This site on cytidine deaminase asks a binder to cover nonpolar side chains while also satisfying the polar groups around them. The N-terminal methionine, the start of a helix and neighbouring strands form a hydrophobic patch, bordered by serines, acidic residues and backbone available for hydrogen bonding.

Target sequence: MKKLVVAAIDARKNSYAPISGFKVGAAILADTGEIFSGVNVEITSFSPTICAERNAIFSMFTTGERNYSAIAVCGSSPDTFPCGVCRQVIYETSPECEVLIVNSLSDIESYRIQDLLPHGFRLEE

Starting nanobody (VHH): QVQLQESGGGLVQAGGSLRLSCAASGGTSRIKTMAWFRQAPGKAREFAAGIYVVFGETDYEDSVKGRFTISRDNAKNTMYLQMNSLKPEDTAVYYCAAATKLFINTYKQEEKYDYWGKGTQVTVSS

A model of the two together, with the target as the first chain:
Amino acid sequence: MKKLVVAAIDARKNSYAPISGFKVGAAILADTGEIFSGVNVEITSFSPTICAERNAIFSMFTTGERNYSAIAVCGSSPDTFPCGVCRQVIYETSPECEVLIVNSLSDIESYRIQDLLPHGFRLEE
Amino acid sequence: QVQLQESGGGLVQAGGSLRLSCAASGGTSRIKTMAWFRQAPGKAREFAAGIYVVFGETDYEDSVKGRFTISRDNAKNTMYLQMNSLKPEDTAVYYCAAATKLFINTYKQEEKYDYWGKGTQVTVSS
Repeated sequence: MKKLVVAAIDARKNSYAPISGFKVGAAILADTGEIFSGVNVEITSFSPTICAERNAIFSMFTTGERNYSAIAVCGSSPDTFPCGVCRQVIYETSPECEVLIVNSLSDIESYRIQDLLPHGFRLEE
Repeated sequence: QVQLQESGGGLVQAGGSLRLSCAASGGTSRIKTMAWFRQAPGKAREFAAGIYVVFGETDYEDSVKGRFTISRDNAKNTMYLQMNSLKPEDTAVYYCAAATKLFINTYKQEEKYDYWGKGTQVTVSS
């Protein structure tokens, strides 16, 4: 838990947000115990912008790993929750995921992804 | 509201063992951090052991490390403190505490905990 939270905080320092200035760091805990970090990357045309959460998840996927159990998100202000697109990606890739909202080292909220995306859609096979 | 009730305290000779229990009720799904604090006569209340409910990670005050083991039974919403190799300096009122948030570097600070039990006396005779 501590390593995951610190990774999200540290990643935020490397956020690329030249337009909004709103920096976000994220980190996921793979079932192997490895941590993958991500940052938001803002692009001036906006639609290619990527969220920190998806950056972290995709970084894990690039290594061939598929399973993670927790994600920490640290934004520039308190109560920075994943956006709706990221909630859907987290739900589909880790339906039991614990989502940590890191306001500070002394103020961390914890939610199950199902609580953040009620009635979430997933194609089950 | 979350309510916490300690049990298992008592009198024990040095070198002995006790197991404390803390039963939680009322909205327990929101509890994310739990801890045991203790207050020796004439002293400030201090952290003894803590546990993160979902992640299961534990930490201990240095003076009890290796002798005390904190654990939790999620099905019963009950936290335990197994105290082995007890010493007279372990004599204190032991309190169960719970919070709805997680903390990394401040979990030893009593003001971070939202809910408290009434305490249970542990007396270790020499």

Every structure here is computed, and every outcome reflects a predicted interface score, not a measured affinity. Numbering runs sequentially along each chain, without an antibody scheme.

In the starting model, the binder's CDR2 sets Y52, F55 and E57 around target M1. In CDR3, L102 and I104 make backbone-to-backbone hydrogen bonds with target I108 and L105, respectively. Each design is made from, and compared with, the best so far, called the reference.

## Design 1: L102H, F103Y

With L102H and F103Y, predicted binding is greatly reduced. In the reference, binder L102 lies against target M1 and I108, and binder F103 against target S106. The variant cannot be placed reliably, so its contacts are unknown. Histidine may be too polar for those nonpolar neighbours, though the tyrosine could also contribute.

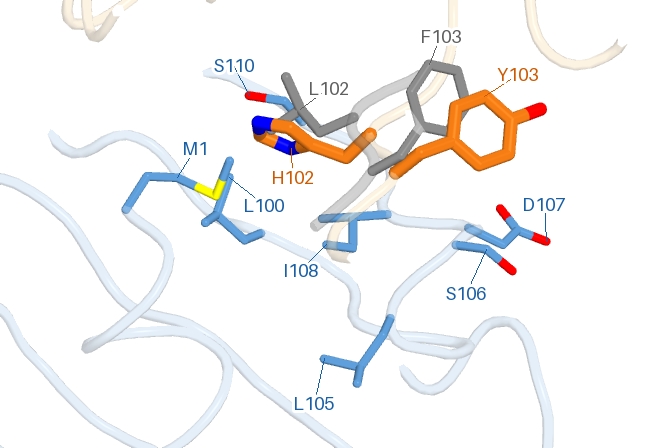
L102H and F103Y laid onto the reference pose near target M1, S106 and I108, with old side chains gray, new ones orange and target residues blue. Each close-up shows one of several predicted models, with close polar atoms joined by dashes; the text counts only contacts that most of the models share.

## Design 2: E57Q, L102A

E57Q with L102A is predicted to be strongly deleterious. Binder E57 normally touches target M1 and hydrogen-bonds to its backbone. Glutamine removes the charge, while alanine removes most of the leucine that meets the same methionine. No dependable complex emerges, perhaps because the hold on M1 loosens from two sides.

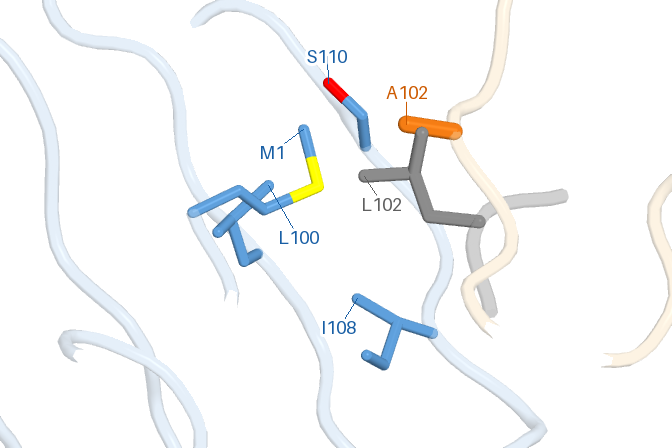
L102A beside target M1, L100, I108 and S110.

## Design 3: F103M, I104L, K112R

The combination of F103M, I104L and K112R is far inferior by the score. Its binding geometry is uncertain. In the reference, binder I104 nestles among target M1, K2, V5, L105 and I108, whereas binder F103 meets only target S106, which K112 merely grazes. Moving the branch point at 104 is therefore my first suspect, though it is not tested alone.

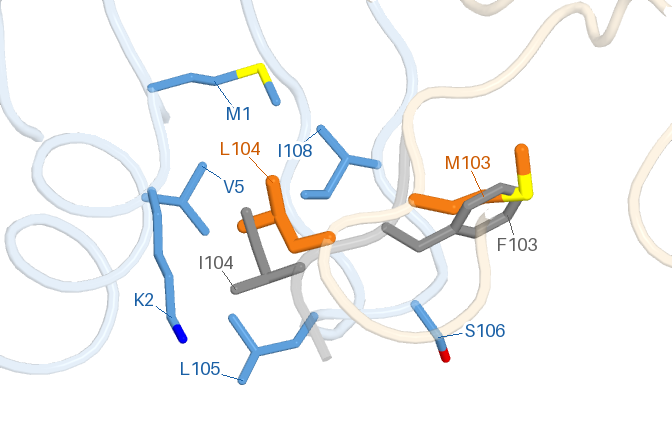
I104L and F103M with target M1, K2, V5, L105, S106 and I108.

## Design 4: L102F, N105D

For L102F with N105D, the predicted effect is negative. Binder F102 keeps the leucine's packing and backbone hydrogen bond and also reaches target L100 and S110. Binder D105 rests on target L105, as the asparagine does. The site evidently has room for a ring in the model, and these contacts do not explain the decline.

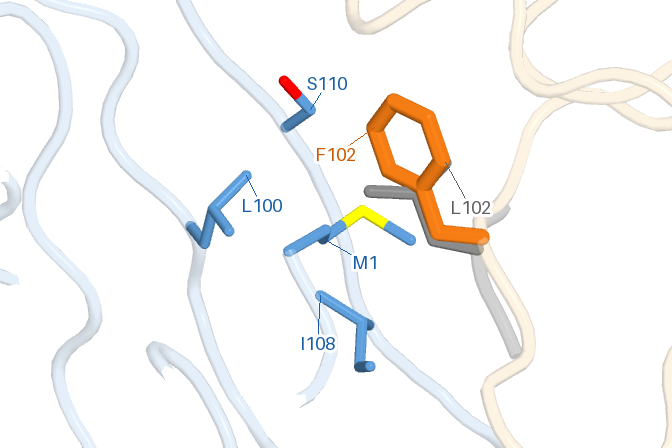
L102F among target M1, L100, I108 and S110.

## Design 5: Y52F, N105D

A nanobody carrying Y52F and N105D is expected to be a much weaker binder. The first mutation takes the hydroxyl from a ring touching target M1, and the second puts a charge beside target L105. Both preserve shape, and without a trustworthy model of the complex, the size of the loss is unexplained.

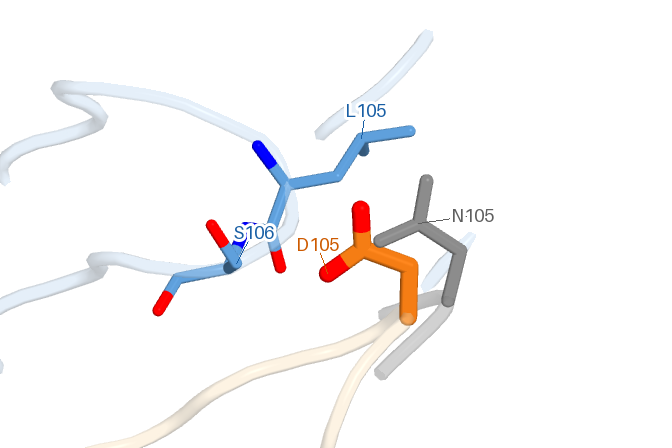
N105D next to target L105 and S106.

## Design 6: F55E, I104L

Pairing F55E with I104L sharply reduces predicted binding. Binder F55 ordinarily covers target M1, A70, E98 and L100. Glutamate would uncover that largely nonpolar surface and bring a negative charge toward E98. The variant finds no convincing placement, and the reshaped side chain at 104 may share the blame.

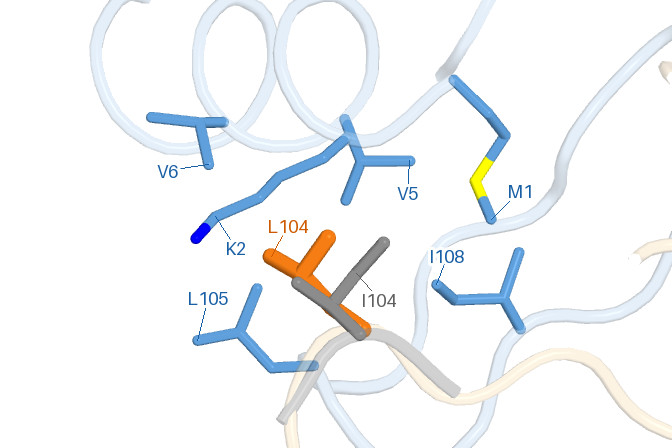
I104L superimposed on the reference pose, near target K2, V5, L105 and I108.

## Design 7: L102Q, T106S

L102Q and T106S together have a large negative predicted effect. The new contacts cannot be assigned, but glutamine would put an amide against target M1 and I108, whose side chains offer little to replace its hydrogen bonds with water. Binder T106 also loses a methyl group beside target S106.

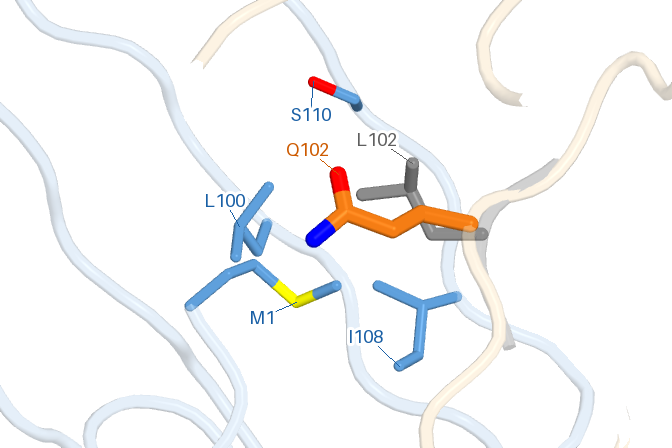
L102Q overlaid on the reference pose, with target M1, L100, I108 and S110.

## Design 8: K101N, L102E

K101N plus L102E is predicted to be highly deleterious. Asparagine cannot keep the salt bridge from binder K101 to target D107, and glutamate brings a charge to the leucine's nonpolar seat. Both also make the loop more negative beside an acidic strand, which may be why no clear binding mode appears.

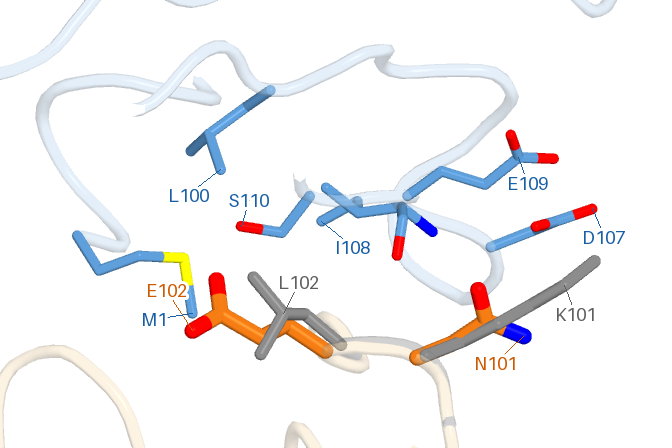
L102E and K101N laid onto the reference pose, near target M1, D107, I108 and E109.

## Design 9: F55L, I104R

With F55L and I104R, the design is much inferior by the score. Its position on the target is unresolved. Leucine offers less surface than phenylalanine to target M1, A70 and L100. Arginine probably fits poorly where the isoleucine meets target V5 and I108, especially with the positive charge of target K2 nearby.

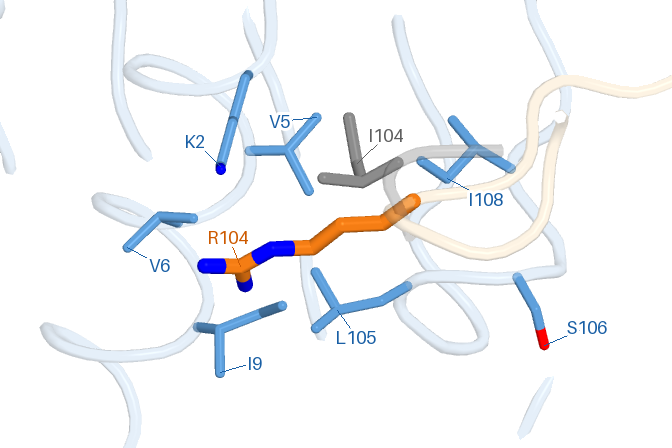
I104R placed on the reference pose, among target K2, V5, V6, I9 and I108.

## Design 10: Y52Q, F55K

Predicted binding is severely reduced by Y52Q with F55K. Two aromatic rings that flank target M1 in the reference become flexible, polar side chains. The prediction settles on no reliable arrangement, consistent with the methionine needing nonpolar cover.

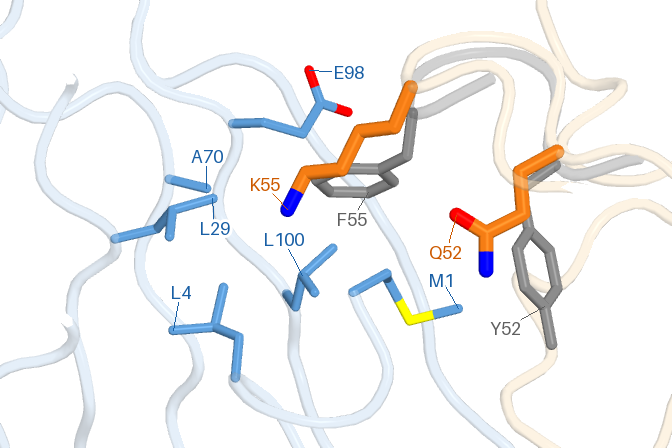
F55K and Y52Q overlaid on the reference pose, with target M1, A70, E98 and L100.

## Design 11: V54E, F55Y

V54E and F55Y are expected to give a far weaker binder. Binder V54 touches target E98, so glutamate there could be repelled. Tyrosine keeps the ring at 55 but adds a hydroxyl that may be awkward to bury near target A70 and L100. No credible complex is available to distinguish these explanations.

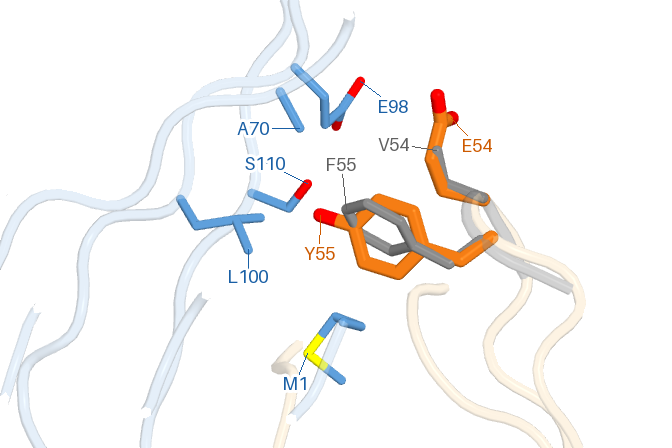
F55Y and V54E superimposed on the reference pose, near target M1, A70, E98 and L100.

## Design 12: I104E, N105S

The predicted effect of I104E with N105S is strongly negative. A carboxylate replaces the hydrocarbon lying against target V5 and I108, and serine shortens the side chain touching target L105. The bound geometry is uncertain, but the cost of burying a charge is a plausible cause. The starting nanobody is still the reference.

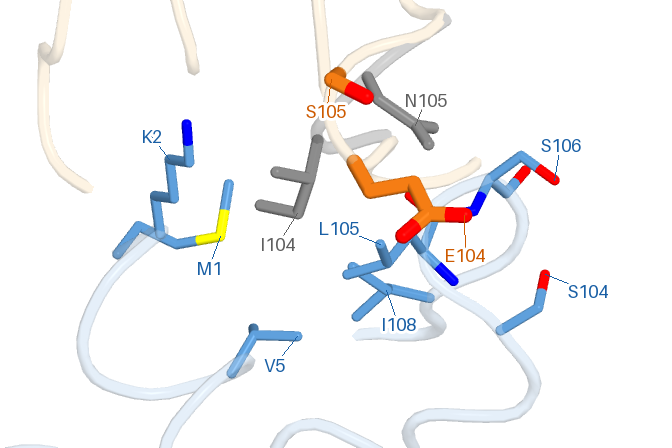
I104E and N105S laid onto the reference pose, beside target K2, V5, L105 and I108.

## Design 13: L102Y, F103S

With L102Y and F103S, predicted binding is improved. Binder Y102 retains the contacts with target M1 and I108, including the backbone hydrogen bond, and extends to target L100 and S110. Binder S103 still touches target S106.

Elsewhere, binder K32 gains a salt bridge to target E98, binder K101 meets target E109, and binder N105 hydrogen-bonds to the backbone of target S106. Binder F55 loses contact with E98.

Phenylalanine reaches the same residues in design 4, so the ring's reach alone cannot explain the gain. The hydroxyl, the smaller neighbour at 103 or the different residue at 105 could account for the contrast. Both mutations carry forward into the new reference.

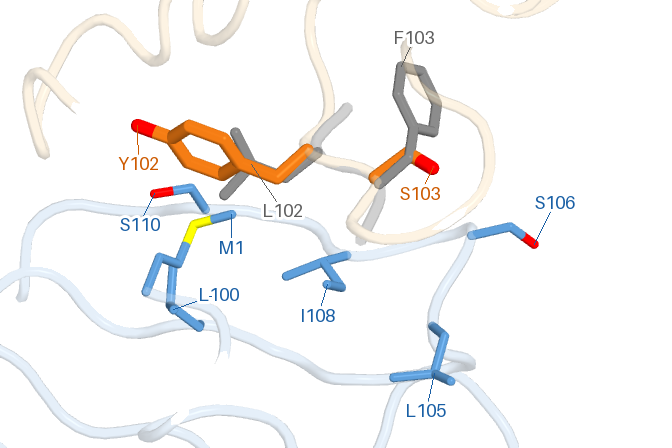
L102Y and F103S with target M1, L100, S106, I108 and S110.

## Design 14: I104V, T106I

I104V with T106I is predicted to be deleterious. Binder V104 keeps target K2, V5 and the backbone hydrogen bond, but leans on target L105 in place of I108. Binder I106 lacks the threonine's steady contact with target S106, and binder N105 loses both its packing and its hydrogen bond. New hydrogen bonds from binder S103 and Y107 to the target backbone, at L105 and S106 respectively, apparently do not compensate. Neither mutation is kept.

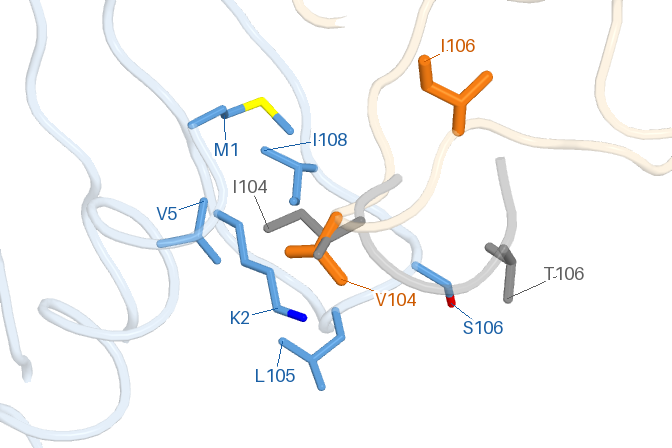
I104V and T106I near target K2, V5, L105, S106 and I108.

## Design 15: F55R, S103K

F55R and S103K make the design far inferior by the score. In the reference, binder F55 lies on target M1, A70 and L100, and binder S103 on target S106. The variant has no well-defined placement. Although target E98 is nearby, arginine probably suits the phenylalanine's nonpolar seat poorly, and the lysine's share is unknown. The reference stands.

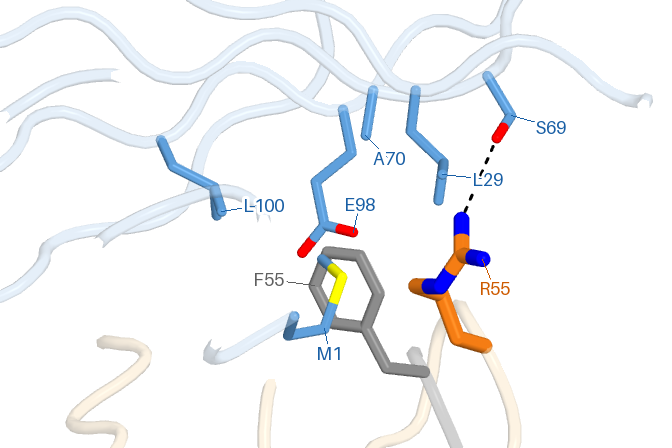
F55R among target M1, A70, E98 and L100.

## Design 16: V54F, N105D

The design with V54F and N105D is expected to be a stronger binder. Binder F54 keeps the valine's contact with target E98 and spreads onto target S69. Binder D105 preserves the asparagine's packing against target L105 and S106 and its hydrogen bond to the S106 backbone, to which binder K112 now bonds too.

The broader ring is an attractive explanation, since N105D also appears in the losing designs 4 and 5. Those have a different background, however, so the credit cannot be divided. This design becomes the reference.

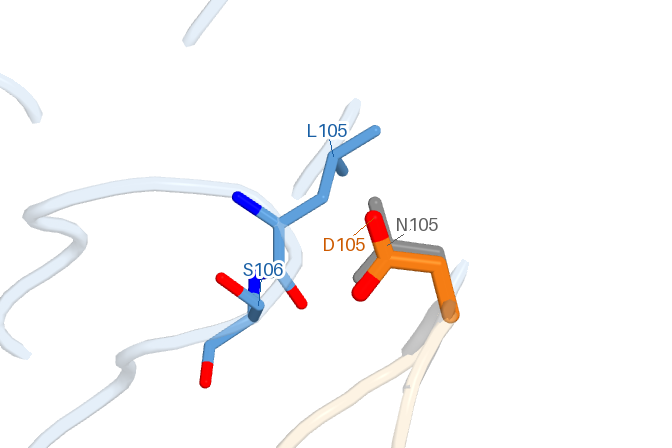
N105D alongside target L105 and S106.

## Design 17: Y52F, T100L, T106R

For Y52F, T100L and T106R together, the predicted effect is positive. Binder F52 still lies against target M1, suggesting that the hydroxyl is dispensable here, despite the loss in design 5. Binder R106 touches target S106 as the threonine does, and binder position 100 has no persistent target contact before or after. The contacts leave the gain unexplained. All three mutations enter the reference.

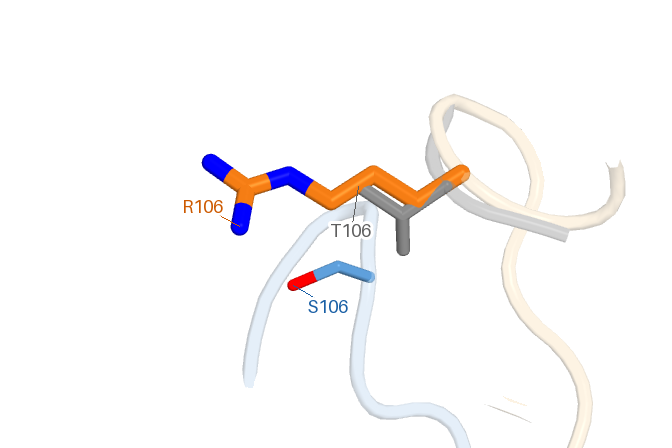
T106R beside target S106.

## Design 18: Y102A, S103A

Y102A with S103A greatly reduces predicted binding. The binder loses the ring that spans target M1, L100, I108 and S110, along with a hydroxyl beside target S106, and can no longer be positioned with confidence. Alanine could still make the backbone hydrogen bond, so I infer that the side-chain packing matters, in keeping with design 2. Both mutations are dropped.

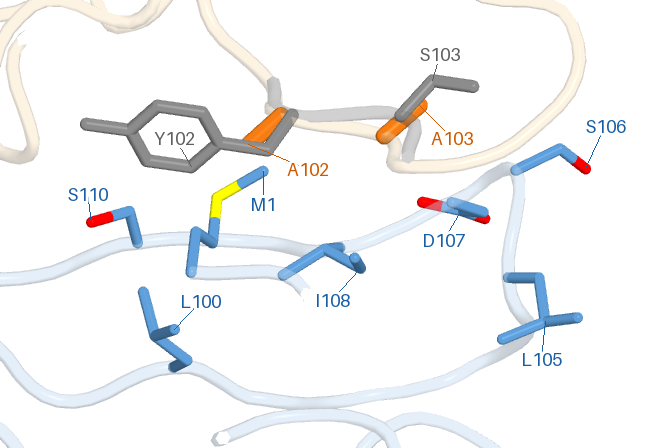
Y102A and S103A with target M1, L100, S106, I108 and S110.

## What the target asks of a binder

Design 17 is the best overall and is far superior to the start by the score. It carries Y52F, V54F, T100L, L102Y, F103S, N105D and T106R, and its interface is predicted with confidence.

Final sequence: QVQLQESGGGLVQAGGSLRLSCAASGGTSRIKTMAWFRQAPGKAREFAAGIFVFFGETDYEDSVKGRFTISRDNAKNTMYLQMNSLKPEDTAVYYCAAALKYSIDRYKQEEKYDYWGKGTQVTVSS

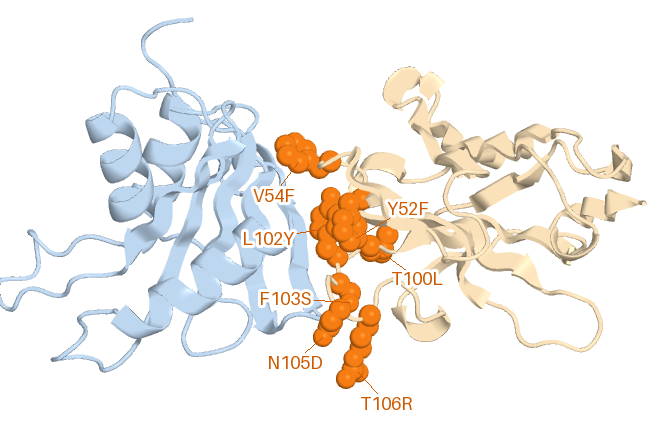
The whole final complex, with the target pale blue, the binder pale orange and side chains that differ from the start as orange spheres.

The predictions favor a largely nonpolar core built from binder positions 55, 102 and 104. Phenylalanine at 55 covers target M1, L4, A70 and L100. Tyrosine at 102, accompanied by serine at 103, spans target M1, L100, I108 and S110. Isoleucine at 104 fits against target K2, V5, L105 and I108. The backbones of binder 102 and 104 pair with those of target I108 and L105.

Around this core, the favored binder has aromatic rings at 52 and 54, E57 on the backbone of target M1, and K32 and K101 forming salt bridges with target E98 and D107. Charge is also accommodated at the rim, where binder D105, R106 and K112 gather around target S106.

Because every mutation comes with at least one other, preferences at single positions remain inferences. The predictions argue against charge at binder 55, 102 or 104, and against alanine, glutamine or histidine at 102. They also advise caution with conservative swaps in the core, since every design that replaces F55 or I104, even with a close relative, fares worse.